# A nanobody against D-aminoacyl-tRNA deacylase

The surface this nanobody covers, on D-aminoacyl-tRNA deacylase from a Deltaproteobacteria bacterium, consists mainly of β-strands, bordered by loops and part of a helix. It offers both charged side chains and exposed backbone. All structures and binding outcomes here are computed, and none has been measured.

Target sequence: MRVLLQRVCSASVEVEGKMLSEISRGLLLFVGITHQDDPGIANQLAKKCAQLRIFEDEQQRQHQCSALDLNLEALVVSQFTLYGNTNKGRRPGFDQSAPPQKAETLYETFIECLRNTGLRCASGKFRAEMKVSLINEGPVTYLLEKENKTS

Starting nanobody: QVQLQESGGGLVQAGGSLRLSCAASERPISDFSVGWFRQAPGREREFLAQIKGYDDKTYYAESVKDRTTISRDNAKNTVYLEMNNLNADDTGIYFCAAGNTAFTTDESEYDYWGQGTQVTVSS

In silico complex, binder last:
Amino acid sequence: MRVLLQRVCSASVEVEGKMLSEISRGLLLFVGITHQDDPGIANQLAKKCAQLRIFEDEQQRQHQCSALDLNLEALVVSQFTLYGNTNKGRRPGFDQSAPPQKAETLYETFIECLRNTGLRCASGKFRAEMKVSLINEGPVTYLLEKENKTS
Amino acid sequence: QVQLQESGGGLVQAGGSLRLSCAASERPISDFSVGWFRQAPGREREFLAQIKGYDDKTYYAESVKDRTTISRDNAKNTVYLEMNNLNADDTGIYFCAAGNTAFTTDESEYDYWGQGTQVTVSS
């Protein structure tokens, strides 16, 4: 599972010209699912995202607080292209991306695990064409990754 | 885990106003973001408004924002929807819903639903 985490002043998702979801200050999380992913990996990455200390405290000291510590929000967006292979030619390959049914199930599991930390979340629409708007604060961007061994 | 009960529906004259209540039990309503939805006969359920439990920020569907107010009374454990200048298109079943969510119009993000209250607008 790959999560591209961005620290944002705001983020939103539009579907078919209508606002679907929005957050203020918090985390924008793009989530990609691979074939060997399971609910345990989803839970580990959700906890990591919620607890990652990348925000300043009230005294403006760097990296003292997590999104969870500050009761901030998260916007979760499915992103199968995080498993896009760009190493061969100019056309990306997606063999490492899980099938849509498994990807949807684990994407939903990740969101549930994230909510179970106490972090307030909204999400995009799985497999929809989405317009994602964001203001990255910093900028601050992390790629978080956990994978099971291939079988 | 939170139980929601809508009230204040019924027959309303065109050009009139309504005030719906969403009373919560088992848990404080302020623990949740609370949304109002409506379903007109033969149509899909549509988002009307949301109030956040943790920062009191409010959001409104564009189609109703000029005549709609959502509010919360923590002492009564109740969220209200007020609508003015009603017309026949406002006829439907009105639902309140609660979830541990940021702003969203997606009904699937709300875990707890009331049974709904009927509003009928007559000329």
């Amino acid at each position: 599972m790959r999560v591209l985490l961005q620290r944002v002043c705001s983020a939103s998702v539009e579907v078919e010209g209508k606002m679907l979801s929005e957050i203020s200050r918090g985390l924008l999380l793009f989530v990609g699912i691979t074939h060997q992913d399971d609910p345990g990996i989803a839970n580990q990455l959700a906890k990591k995202c919620a607890q990652l200390r990348i925000f300043e405290d009230e005294q403006q000291r760097q990296h003292q607080c997590s999104a969870l510590d500050l009761n901030l929000e998260a916007l979760v967006v499915s992103q199968f292209t995080l498993y896009g292979n760009t190493n061969k030619g100019r056309r990306p390959g997606f063999d490492q991306s899980a099938p849509p049914q498994k990807a949807e199930t684990l994407y939903e599991t990740f969101i549930e695990c994230l909510r179970n930390t106490g972090l307030r979340c909204a999400s995009g629409k799985f497999r929809a064409e989405m317009k994602v708007s964001l203001i990255n604060e910093g900028p601050v961007t992390y790629l978080l990754e956990k994978e099971n061994k291939t079988s | 885990q939170v139980q929601l009960q809508e009230s204040g529906g019924g027959l309303v004259q065109a050009g009139g106003s309504l005030r719906l209540s969403c009373a919560a039990s088992e848990r404080p309503i302020s623990d949740f973001s609370v949304g109002w939805f409506r379903q007109a006969p033969g149509r899909e359920r549509e988002f009307l408004a949301q109030i956040k439990g943790y920062d009191d920020k409010t959001y409104y569907a564009e189609s109703v924002k000029d005549r709609t107010t959502i509010s919360r009374d923590n002492a009564k454990n109740t969220v209200y929807l007020e609508m003015n200048n009603l017309n026949a298109d406002d006829t439907g079943i009105y639902f309140c819903a609660a979830g541990n969510t940021a702003f969203t119009t997606d009904e699937s993000e709300y875990d707890y639903w009331g049974q709904g209250t009927q509003v009928t607008v007559s000329s």

Numbering is sequential along each chain, rather than following an antibody scheme. Initially, the binder's CDR3 loop forms backbone hydrogen bonds with target Leu20, Glu22 and Cys121, while CDR2 meets target Glu73 and Arg120. Every edit is to the binder, and each variant is compared with its parent, the best design so far.

## Around target Arg120

Pro28Thr/Tyr54Ser/Ser108Asn increases predicted affinity. In CDR2, Tyr54 hydrogen-bonds to target Glu73 and rests against it and Arg120, whereas the smaller serine keeps only the Arg120 contact. Binder Asn100 gains a hydrogen bond to the target's Gly118 backbone. Positions 28 and 108 make no consistent contact before or after, but the credit cannot be divided. All three edits carry forward.

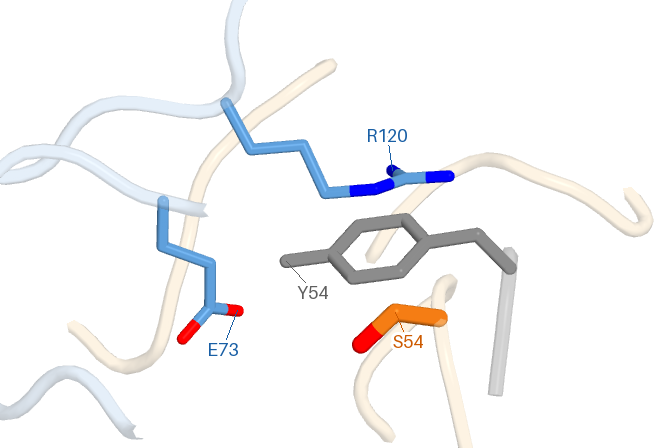
Tyr54Ser near target Glu73 and Arg120, with the old side chain gray, the new one orange and target residues blue. In every panel, a dashed line is a polar contact in that particular model; the text follows the consensus of the predictions, so the two can differ.

Asp31Ser/Phe32Ile, in CDR1, leaves predicted affinity about the same. The backbone hydrogen bond from position 31 to target Arg120 fades to a glancing contact, and neither residue at 32 engages the target. That bond seems dispensable here, and the parent stays.

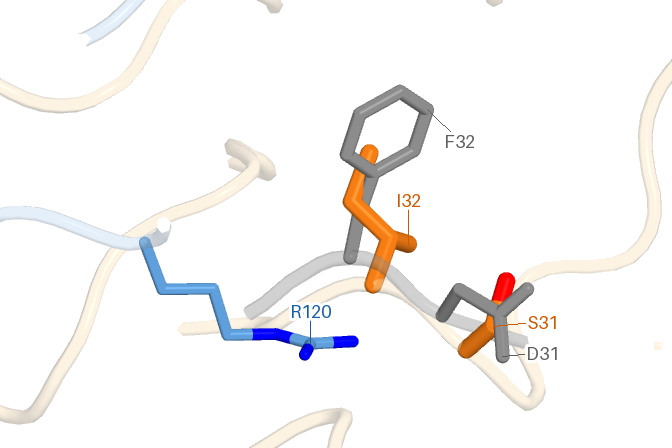
Asp31Ser/Phe32Ile near target Arg120.

Ser54Arg makes no appreciable difference to predicted binding. Like serine, arginine lies against target Arg120, but it brings a like charge close. Binder Gly53 gains a backbone hydrogen bond to Arg120 while Asn100 loses its bond to target Gly118. These changes may cancel, and Ser54 is kept.

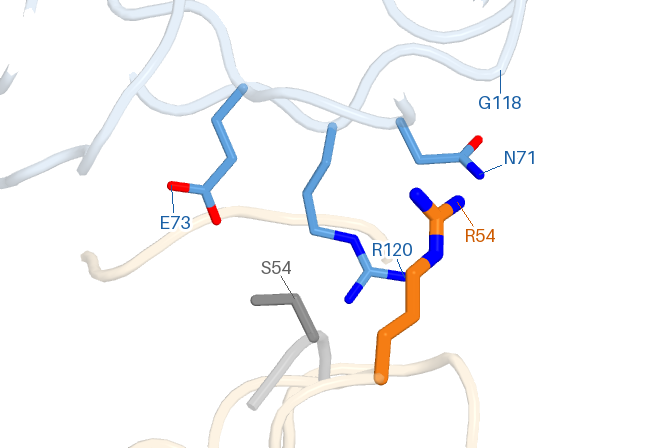
Ser54Arg with target Asn71, Glu73, Gly118 and Arg120.

Ser54Arg/Asn100Lys/Glu109Asp is a poorer predicted binder. Arg54 now hydrogen-bonds to target Asn71. In CDR3, Lys100 gives up asparagine's hydrogen bonds to target Gly118 and Arg120. The shorter Asp109 keeps the salt bridge to target Arg115 but loses packing against Ala122 and Ser123. Since Ser54Arg alone is neutral, the CDR3 edits are the likelier cause.

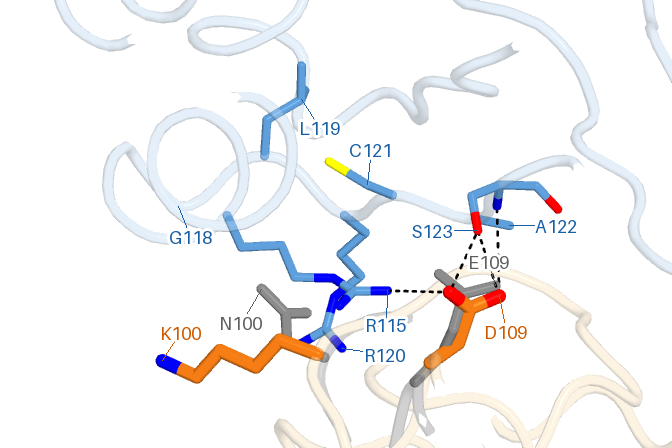
Glu109Asp and Asn100Lys beside target Arg115 and Gly118 through Ser123.

Asn100Arg/Thr101Val is expected to enhance affinity. Arg100 lies against target Arg120 in place of asparagine's hydrogen bonding, and Val101 lacks the hydroxyl that bonded to the target's Cys121 backbone. Arginines can stack their flat guanidinium groups despite their charge, which may help, but the contacts do not clearly explain the gain. Both edits join the parent.

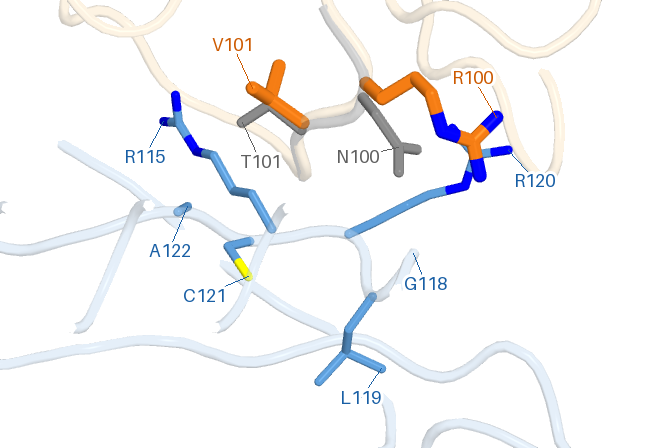
Asn100Arg/Thr101Val beside target Arg115 and Gly118 through Ala122.

## Target Glu22, Glu73 and their surroundings

With Lys52Arg, predicted affinity increases. Lysine forms a salt bridge with target Glu73, whereas arginine's broader charged group bridges both Glu73 and Glu22. Binder Lys57 and Tyr59 also engage Glu22, and Ser54 hydrogen-bonds to Glu73. This CDR2 network probably outweighs a lost hydrogen bond from binder Thr105 to the target's Leu20 backbone. Arg52 carries forward.

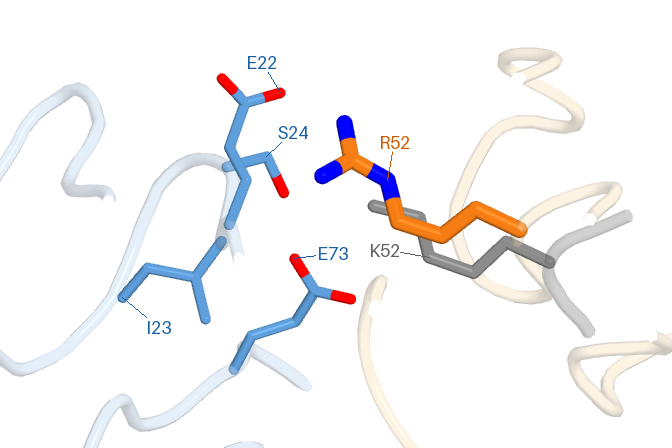
Lys52Arg with target Glu22, Ile23, Ser24 and Glu73.

Gly53Asn/Arg100Asn is inferior by the score. In the current parent, Arg100 hydrogen-bonds to target Asn71 and the Gly118 backbone and leans on Arg120. The shorter asparagine keeps only the Gly118 bond. Position 53 merely brushes Arg120 either way, while binder Asp31 and Ser54 lose contacts. Reduced reach at 100 is a plausible cause.

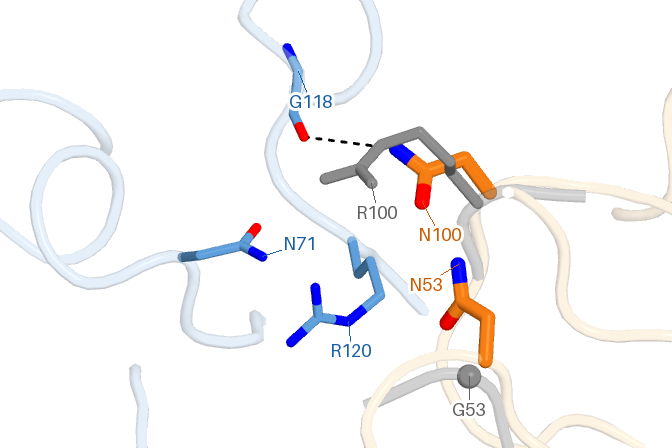
Arg100Asn and Gly53Asn near target Asn71, Gly118 and Arg120.

## CDR3 along the target strands

Ser54Lys/Ala102Tyr/Phe103Ala sharply decreases predicted affinity. No reliable binding arrangement emerges, so the new contacts are unknown. In the parent, Ser54 and Ala102 sit against target Glu73, and Phe103 covers target Met19, Ser21 and Glu22. Crowding at 102 or removing the ring at 103 could each disrupt this fit.

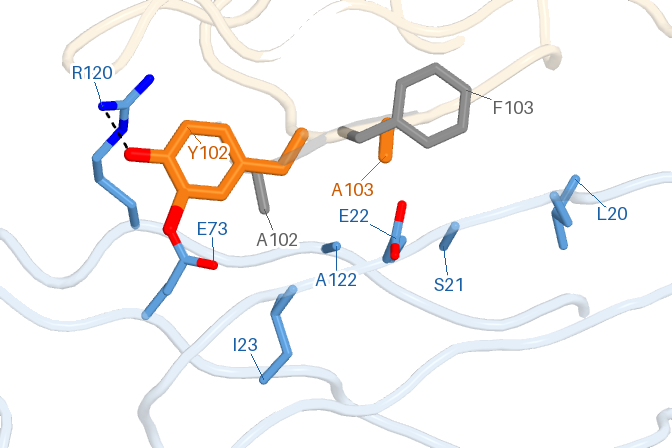
Ala102Tyr and Phe103Ala with target Leu20 through Ile23, Glu73, Arg120 and Ala122.

Val101Pro is a much poorer predicted binder. Both residues only graze the target, yet binder Ser54 and Arg100 lose their hydrogen bonds to target Glu73 and Asn71, and Tyr59 loses its packing on Glu22. Proline restricts the backbone and has no amide hydrogen, so it probably alters the loop's shape. A residue can matter even with little direct contact.

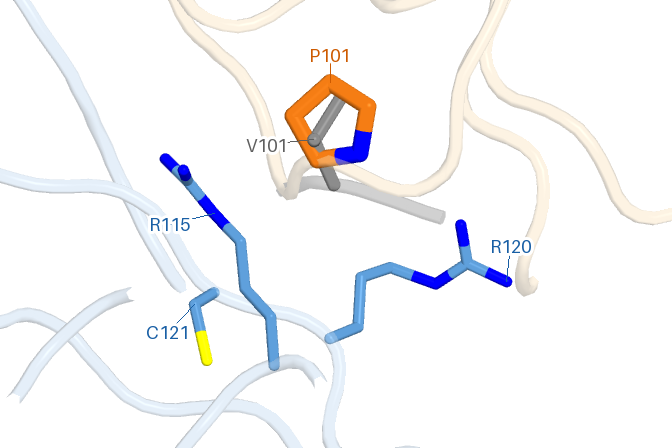
Val101Pro near target Arg115, Arg120 and Cys121.

Arg100Thr/Phe103Asn is expected to reduce affinity greatly. The model cannot place this binder with confidence. Small polar residues replace both the arginine that reaches target Asn71 and the ring that covers Met19 through Glu22, and either loss could be responsible.

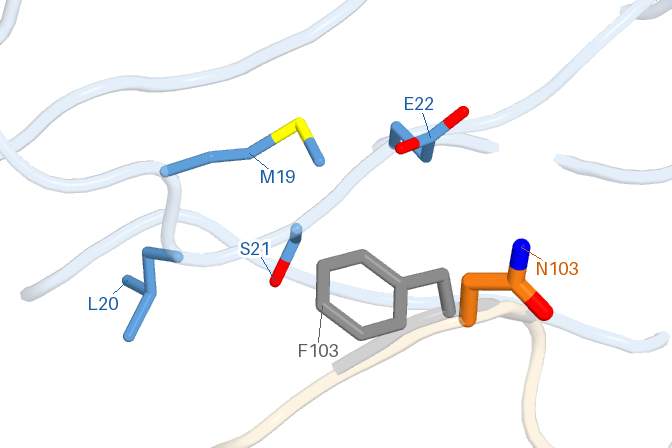
Phe103Asn beside target Met19 through Glu22.

Gly53Phe/Arg100Lys/Thr105Tyr is far inferior by the score. Phe53 adds packing and a backbone hydrogen bond with target Arg120, and Tyr105 adds packing on target Leu20 while keeping its backbone bond there. Lys100, however, loses arginine's hydrogen bonds and scarcely meets the target. Positive charge alone seems insufficient at 100, though the new rings may also cost something.

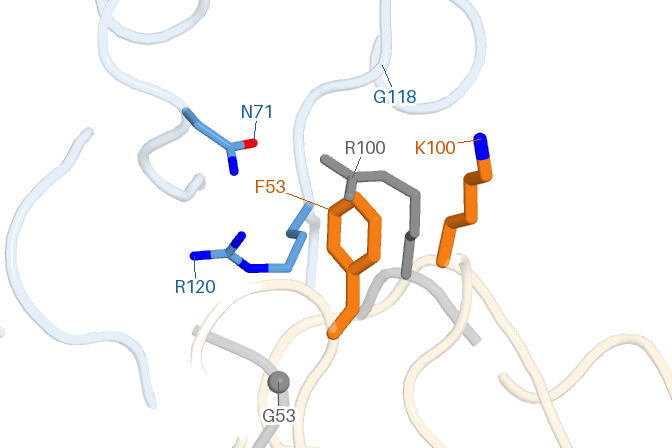
Arg100Lys and Gly53Phe near target Asn71, Gly118 and Arg120.

For Phe32Arg/Phe103Val, predicted affinity decreases steeply. Position 32 still has no lasting target contact. Val103 keeps its backbone bond and packing with target Glu22 but no longer covers Met19 or Ser21, and binder Asp31, Ser54 and Tyr59 lose hydrogen bonds. Valine may be too small for this patch, although Arg32 could also disturb the nanobody itself.

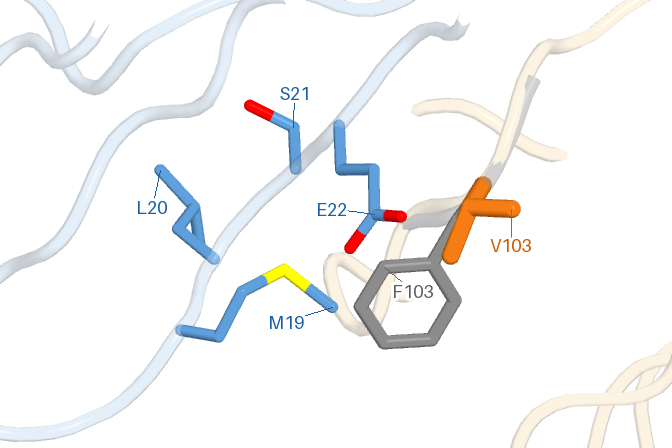
Phe103Val beside target Met19 through Glu22.

## Where CDR2 and CDR3 share the surface

Tyr59Phe/Arg100Glu makes a far poorer predicted binder. Phe59 still rests on target Glu22 but lacks the hydroxyl to hydrogen-bond with it. Glutamate might seem a natural partner for target Arg120, yet Glu100 forms no salt bridge and loses the bonds to target Asn71 and Gly118. Both losses probably contribute.

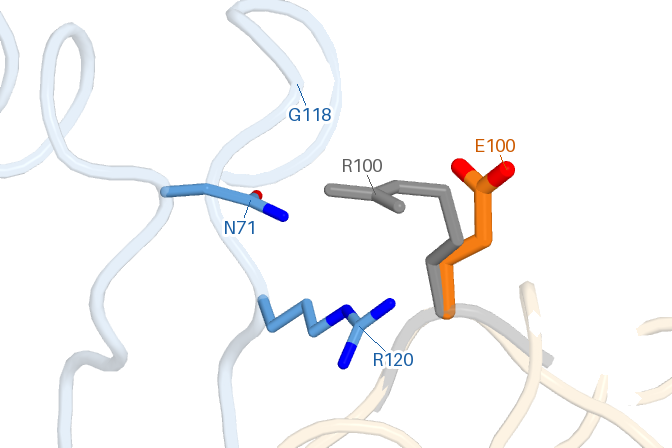
Arg100Glu near target Asn71, Gly118 and Arg120.

Gly53Ala/Ala102Pro/Phe103Trp is expected to reduce affinity substantially. Ala53 gains packing on target Arg120, and Trp103 preserves phenylalanine's contacts. Pro102 touches more of the target than alanine does but, lacking an amide hydrogen, loses the backbone bond to target Cys121. Binder Lys57 also loses its salt bridge to target Glu22. Broken backbone pairing is a likely cause, and tryptophan cannot be judged separately.

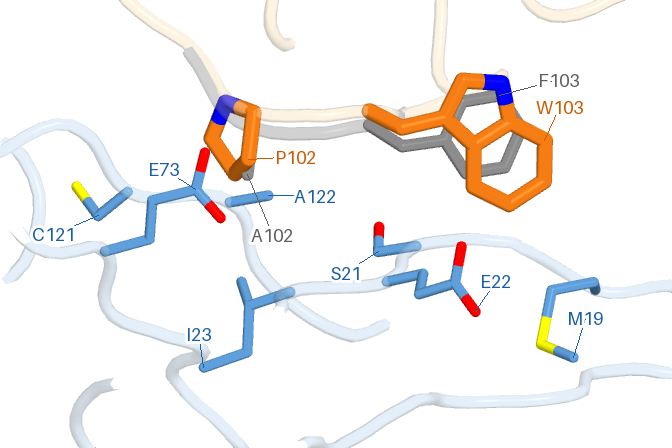
Ala102Pro and Phe103Trp with target Met19, Ser21 through Ile23, Glu73, Cys121 and Ala122.

Tyr59Leu/Phe103Gln decreases predicted affinity by a wide margin. Leu59 touches target Met19 in place of Glu22, and Gln103 retains only the backbone bond to Glu22. New hydrogen bonds from binder Thr104 and Thr105 to this strand apparently cannot make up for the missing rings and the contacts lost by Asp31 and Ser54.

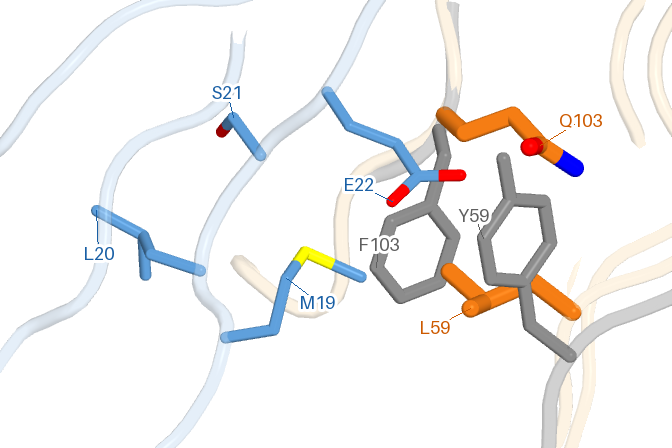
Phe103Gln and Tyr59Leu beside target Met19 through Glu22.

Arg100Val is a poorer predicted binder. Valine still lies against target Arg120 and removes the like charge, but its side chain cannot hydrogen-bond, and the links to target Asn71 and Gly118 disappear. This isolated edit suggests that arginine's polar reach is worth more than any repulsion it brings.

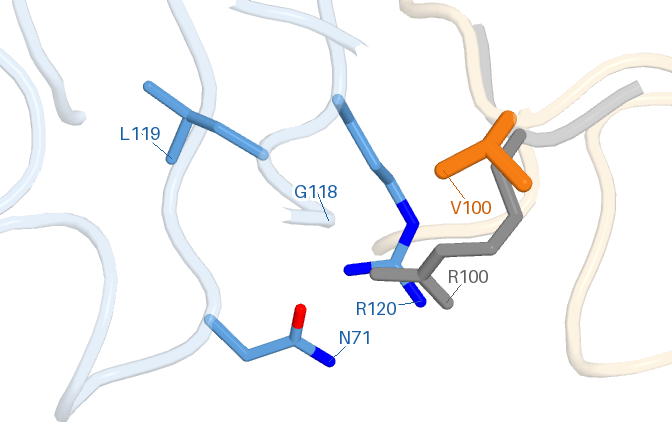
Arg100Val near target Asn71, Gly118, Leu119 and Arg120.

## The whole interface

The best design carries Pro28Thr/Lys52Arg/Tyr54Ser/Asn100Arg/Thr101Val/Ser108Asn. It is a far better predicted binder than the starting nanobody, and its interface is modelled with confidence.

Final nanobody: QVQLQESGGGLVQAGGSLRLSCAASERTISDFSVGWFRQAPGREREFLAQIRGSDDKTYYAESVKDRTTISRDNAKNTVYLEMNNLNADDTGIYFCAAGRVAFTTDENEYDYWGQGTQVTVSS

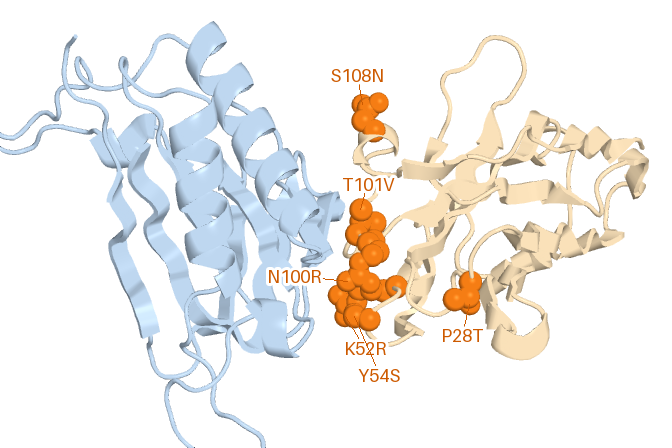
The final complex, with the target pale blue, the binder pale orange and side chains that differ from the start as orange spheres.

The predictions favor a CDR3 that pairs with the target's backbone, through binder 102 to Cys121, 103 to Glu22 and 105 to Leu20. Arginine is preferred at 52, bridging target Glu22 and Glu73 with support from binder Ser54, Lys57 and Tyr59. It is also preferred at 100, where it reaches target Asn71 and Gly118 and lies against Arg120. Binder Glu109 holds target Ser123, and Asp111 pairs with target Arg115.

Small Ala102 and aromatic Phe103 appear worth keeping, although they are only ever changed alongside other positions. The predictions argue against proline at 101 and probably 102, smaller side chains at 103, losing the tyrosine at 59, and replacing Arg100, even with another positive residue.